The target was a YybH family protein from an unclassified Pseudomonas.

Target sequence: MDLKSTVQQAINKVAEAIATRCVENVLALYTPDACFLAGDQRVLPGRQAIEGYIRRLFELNINGAVFTTETVEDLGGAVLEVGSYEMFTQGRQSVVEGDYMIVWKHQEEQGWLIHRDAFSLLQESLLAPEIKG

Starting minibinder sequence: SERERVKAELREIVADFERSLKRFVRDNPEMDLEDRIATLKRILIAYARRLMEAASPFIRKDDEEIFKEFLEALDQLHVIYVRTVREVRRAAAS

Folding the sequences together gives this model.
Amino acid sequence: MDLKSTVQQAINKVAEAIATRCVENVLALYTPDACFLAGDQRVLPGRQAIEGYIRRLFELNINGAVFTTETVEDLGGAVLEVGSYEMFTQGRQSVVEGDYMIVWKHQEEQGWLIHRDAFSLLQESLLAPEIKG
Amino acid sequence: SERERVKAELREIVADFERSLKRFVRDNPEMDLEDRIATLKRILIAYARRLMEAASPFIRKDDEEIFKEFLEALDQLHVIYVRTVREVRRAAAS
């Protein structure tokens, strides 16, 4: 299986974990020292910060995602992925879409884990599904 | 040193990326909005590849310092890209 297909399968596991709505299933796909960049500038180090973001997604009723791997590059000790995503709320009434960059590391027993995660939010209103007041 | 030269190169790639994005936005005000955004993404990918080309010989040798510098540069590309897309969308909405 080529690297692009391997990476697509790895990110599909993230979509599967999101569908379970189980925070621990999603967290298990990150390295212990992973960081993520949420939106435009916040680097959030550590699993507690990532956990908080995941809990927020579930509070906003996100229960599905589709990730499309577009570009992969082998760094020798890590893999860079660039792709596009779409996330769905309950009933598919709200959709978040954008681009992402992920640095993957392969672990002998755990497989591919996310080490750096950067998602663009092109339309922020989707993450705040509030009734206009 | 060779390591310091690579660190400087990574910083210059980020600076060149920012200049390239600003130039593209300035020079293409009449381009279709979604075409502009798609082009910004292609430029992002091209510059991420330049970061990798500069850093990968060291990353392959498990150079943690260069790997950290690479990740920081990649973060900066992302921040610049997101801010530029927001700026372009905001301008188109006015």

All structures and effects described here were predicted by computation, and none was measured.

The first candidate carried Leu71Tyr/Asp75Glu in the binder's third helix, where Leu71 lay against target Val103 and Arg116, and Asp75 formed a salt bridge with that arginine. Predicted affinity decreased sharply. Tyr71 kept the leucine's partners and hydrogen-bonded to the backbone of target Asp117, but Glu75 left the arginine for target Leu37. The bulkier ring may have displaced the helix. The starting design remained the parent, the best design so far.

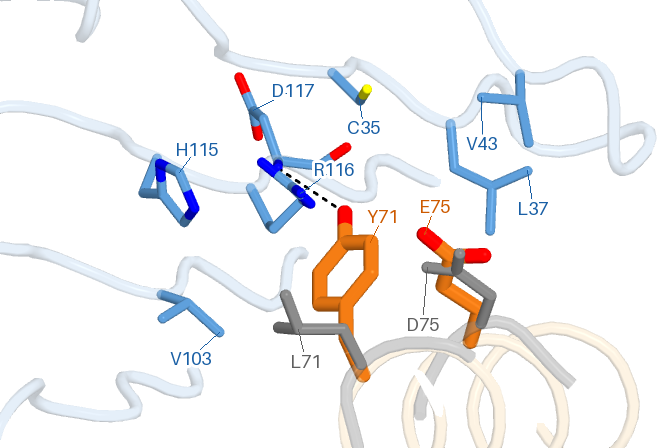
Leu71Tyr/Asp75Glu near target Leu37, Val103, Arg116 and Asp117, with old side chains gray, new ones orange and target residues blue. Throughout, dashed lines are the polar contacts of just the one model drawn; the text counts only contacts that most of the models share.

Met52Tyr/Tyr81Phe altered a second-helix methionine touching target Glu73, Leu75 and Leu80, and a third-helix tyrosine hydrogen-bonded to target Asp99. The pair was predicted to weaken binding greatly. Tyr52 gained a hydrogen bond to the backbone of target Asp74 but lost Leu80, while Phe81 had no hydroxyl to offer Asp99. Either change could have been responsible.

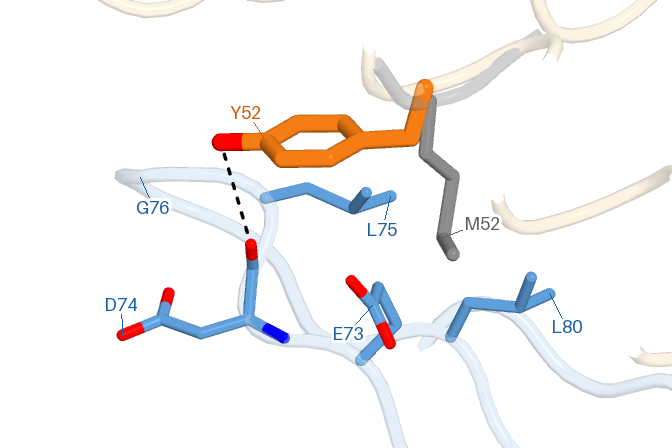
Met52Tyr beside target Glu73, Asp74, Leu75 and Leu80.

In Leu74Glu/Arg86Gly, the original leucine rested on target Leu80 and Met101, and the arginine paired with target Asp40 and Glu124. A large decrease in predicted affinity followed. The binder could not be placed reliably, so its contacts were unknown. Burying a carboxylate among nonpolar groups is generally costly, as is putting glycine in a helix.

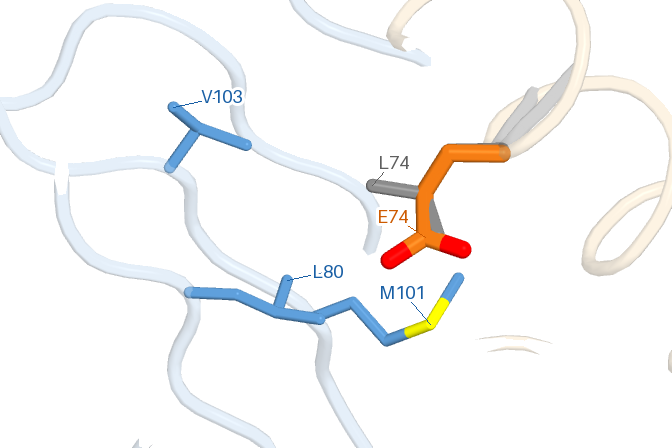
Leu74Glu, overlaid on the parent's pose, near target Leu80, Met101 and Val103.

Leu21Met/His78Phe combined a first-helix position lacking stable target contact with a histidine set among target Leu37, Met101, Ala118, Phe119 and Ser120. Predicted affinity increased, and this candidate became the parent. Phe78 retained those neighbors and added target Tyr100, while Met21 stayed off the interface. A nonpolar ring probably suited this largely hydrophobic site better, although neither substitution was tested alone.

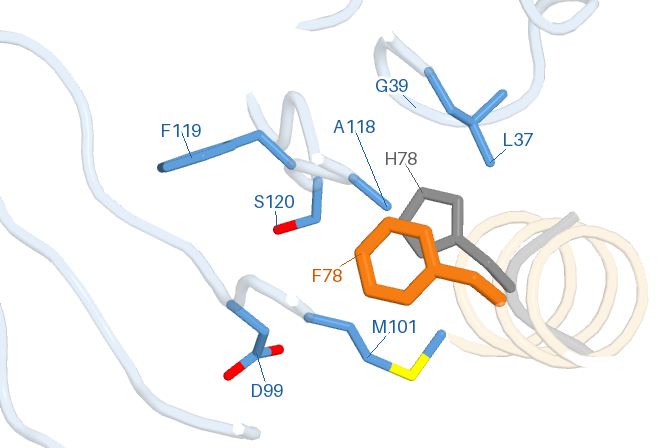
His78Phe among target Leu37, Met101, Ala118, Phe119 and Ser120.

Leu71Phe/Arg86Lys replaced the leucine on target Val103 and Arg116, and an arginine that now bonded to target Asp40 and the Leu121 backbone. Binding was predicted to be much weaker. Phe71 also reached target His115, but binder Phe67 lost target Ala78 and Lys105, suggesting crowding. Lys86 only grazed its neighbors, perhaps because its amine could not reproduce the bonding of arginine's broad guanidinium group.

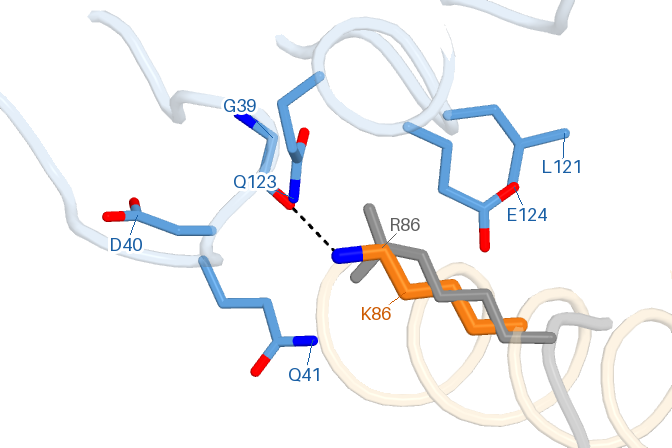
Arg86Lys near target Asp40, Leu121 and Glu124.

Val85Ser/Arg90Lys changed residues late in the third helix, neither in lasting contact with the target. Predicted affinity was essentially unchanged, and the parent was retained. The new side chains also made no stable contact, consistent with tolerant positions at the edge of the interface.

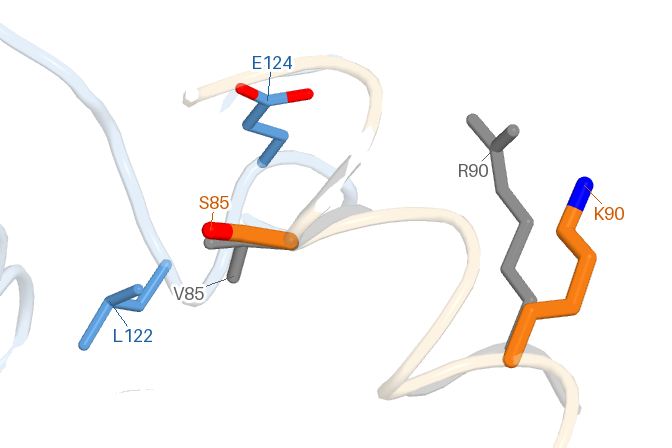
Val85Ser/Arg90Lys near target Leu122 and Glu124.

Leu71Arg/Arg89Gln exchanged the leucine on target Val103 and Arg116, along with an arginine that brushed target Leu122. Here predicted affinity decreased steeply. Arg71 lost Val103 and brought its positive charge close to that of Arg116, while Gln89 had no regular partner. Repulsion and poorer nonpolar packing were plausible causes.

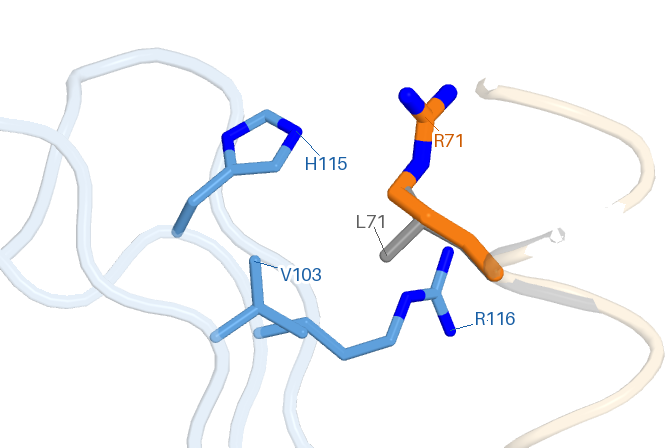
Leu71Arg beside target Val103 and Arg116.

Val79Thr/Arg86Ala involved a valine lying on target Leu37 and Asp40, and the arginine bridged to Asp40. These substitutions were predicted to weaken binding. Thr79 made only glancing contact, Ala86 made no stable contact, and binder Arg83 lost its own salt bridge to Asp40. The hold on this target loop appeared to have loosened.

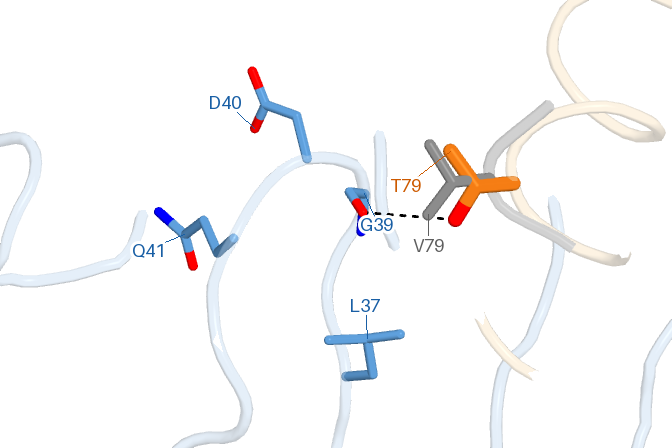
Val79Thr near target Leu37, Gly39 and Asp40.

The next candidate was Phe67His/Asp75Ile. In the parent, Phe67 covered target Ala78, Val103, Lys105 and His115, while Asp75 touched target Leu37 and Val43 and paired with Arg116. Predicted affinity decreased markedly. His67 merely skimmed Lys105, and Ile75 sat loosely, unable to form a salt bridge. The loss of aromatic packing and of a charge pair may both have mattered.

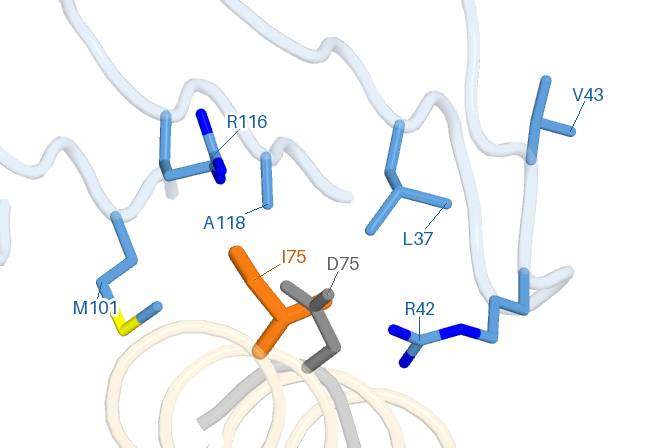
Asp75Ile near target Leu37, Val43 and Arg116.

Phe70Tyr/Asp75Thr changed the same aspartate and a ring resting on target Leu75. The prediction was for weaker binding. Tyr70 preserved the ring's contact, whereas Thr75 kept only target Leu37. This pointed toward position 75, although the added hydroxyl at 70 could also have carried a cost.

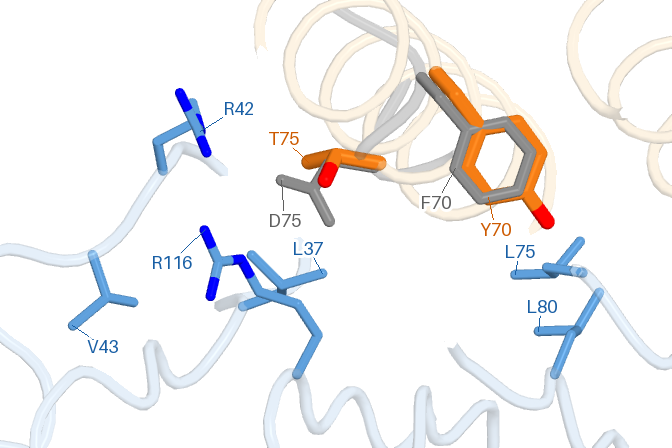
Phe70Tyr/Asp75Thr near target Leu37, Leu75 and Arg116.

Ala48Glu/Phe70Ile replaced a second-helix alanine just within reach of target Leu80, together with the ring on target Leu75. Predicted affinity decreased. Glu48 pressed against Leu80, placing a charge by a nonpolar surface, and Ile70 no longer held Leu75. Both effects were probably unfavorable.

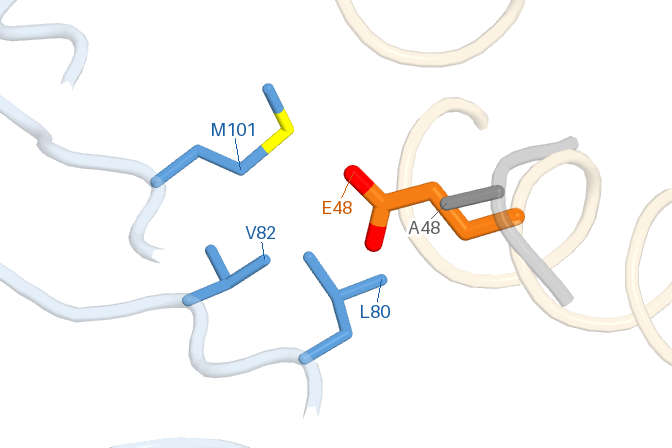
Ala48Glu beside target Leu80, Val82 and Met101.

Phe78Ile/Tyr81Asn removed the ring seated between target Leu37, Met101 and their neighbors, and the tyrosine bonded to target Asp99. This was predicted to weaken binding substantially. Ile78 lost target Tyr100, Phe119 and Ser120, and Asn81 found no stable partner. The smaller side chains apparently could not span the same space.

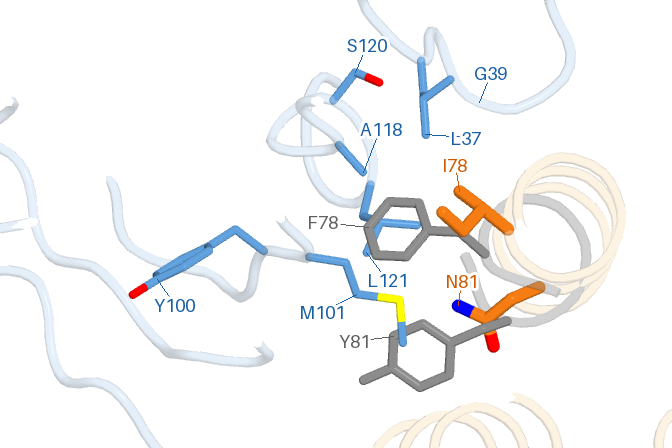
Phe78Ile/Tyr81Asn near target Leu37, Tyr100, Met101 and Ser120.

Lys61Arg/Tyr81Met paired a lysine lacking stable target contact with another change to the tyrosine on target Asp99. The decrease in predicted affinity was large. Arg61 remained unengaged, and Met81 lay against target Met101 instead of Asp99. Nonpolar contact seemed a poor replacement for the hydrogen bond.

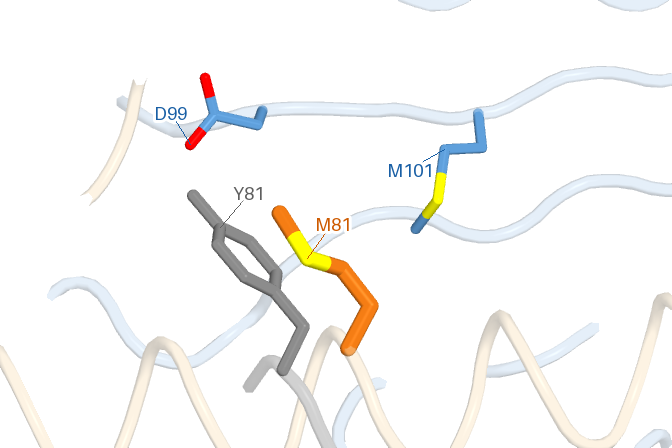
Tyr81Met near target Asp99 and Met101.

Leu74Met/Tyr81Phe made conservative changes to the leucine on target Leu80 and Met101 and the tyrosine on target Asp99. Predicted binding weakened considerably. Met74 kept only Leu80, and Phe81 lost stable contact altogether. Every replacement of Tyr81 had removed its hydrogen bond and fared badly, implicating the hydroxyl, though always alongside another substitution.

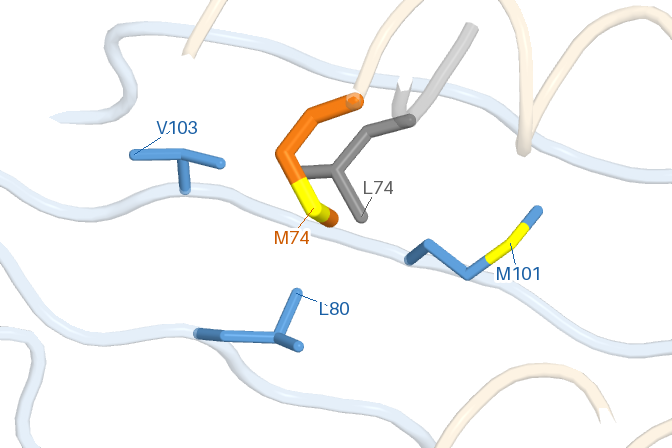
Leu74Met beside target Leu80 and Met101.

Leu71Asp/Asp75Trp altered the leucine on target Val103 and Arg116 and the aspartate paired with Arg116. Predicted affinity decreased greatly. Asp71 took over the salt bridge but gave up Val103, while Trp75 lay on target Leu37 and Val43. Relocating the charge apparently did not compensate for lost leucine packing or the added bulk.

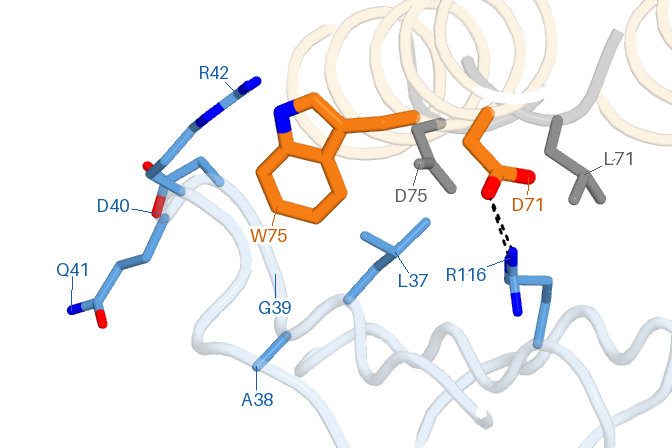
Leu71Asp/Asp75Trp near target Leu37 and Arg116.

Arg49Gln/Asp75Glu changed a second-helix arginine salt-bridged to target Glu73 and the aspartate salt-bridged to target Arg116. The combination was predicted to strengthen binding and became the parent. Gln49 hydrogen-bonded to Glu73, and Glu75 maintained the bridge to Arg116. These contacts did not clearly explain the gain. Since Asp75Glu had also appeared in the first candidate, Leu71Tyr now seemed the likelier cause of that earlier loss.

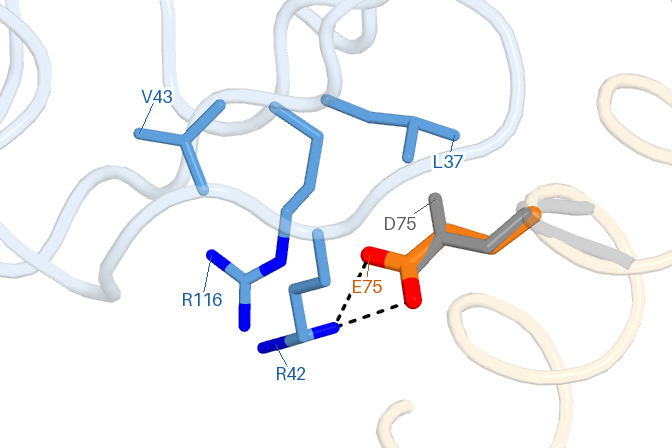
Asp75Glu near target Leu37, Val43 and Arg116.

Met52Val/Val79Ile shortened the methionine on target Glu73, Leu75 and Leu80, and enlarged the valine on target Leu37 and Asp40. Predicted affinity increased, and both substitutions were kept. Val52 retained Glu73 and Leu75, and Ile79 had the same partners as before. A closer fit was possible, but the contacts left the gain unexplained, especially as binder Glu75 lost its salt bridge.

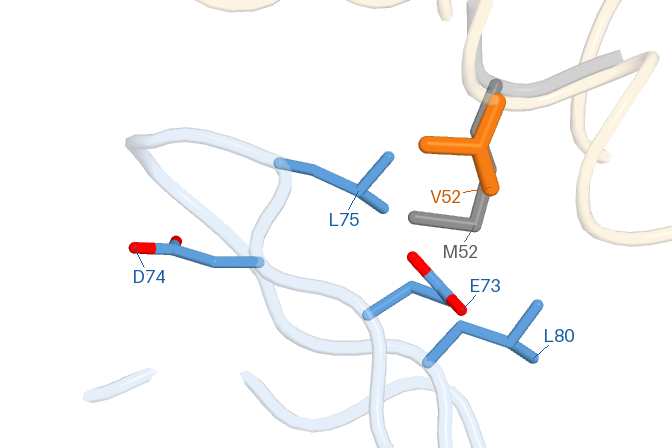
Met52Val beside target Glu73, Leu75 and Leu80.

This candidate, Leu21Met/Arg49Gln/Met52Val/Asp75Glu/His78Phe/Val79Ile relative to the start, was the best overall. Its interface was modelled with confidence, and its predicted affinity was far higher than that of the starting design.

Final sequence: SERERVKAELREIVADFERSMKRFVRDNPEMDLEDRIATLKRILIAYAQRLVEAASPFIRKDDEEIFKEFLEALEQLFIIYVRTVREVRRAAAS

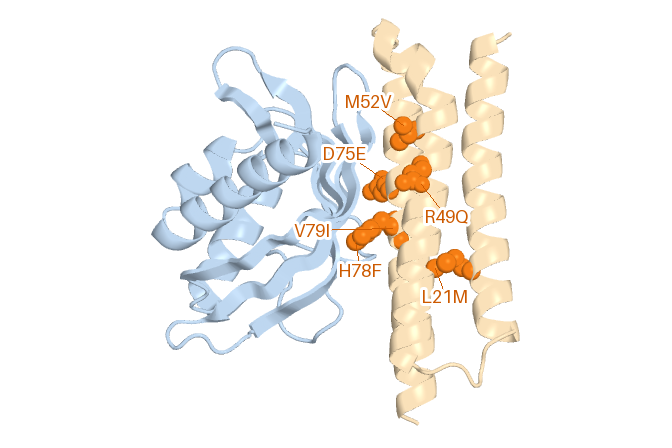
The final complex, with the target pale blue, the binder pale orange and side chains differing from the start as orange spheres.

Overall, the predictions favored well-fitted nonpolar side chains along the binder's third helix, facing the target's strands and adjoining loops. These were phenylalanine at 78 against target Leu37, Met101 and Phe119, leucines at 71 and 74 against target Val103 and Leu80, phenylalanines at 67 and 70, and isoleucine at 79. On the second helix, Ile45 covered target Thr71 and Val82, and a compact valine was accommodated at 52.

Around this core, the favored design used binder Tyr81 and Lys41 to engage target Asp99, binder Arg83 and Arg86 to pair with target Asp40, and binder Gln49 to hydrogen-bond to target Glu73. An acidic residue was preferred at 75, although its salt bridge was absent from the final model. Because substitutions came in pairs, each preference remained an inference. The predictions argued against aromatic or charged residues at 71, charge at 48 or 74, shrinking the ring at 78, and giving up Tyr81 or Arg86.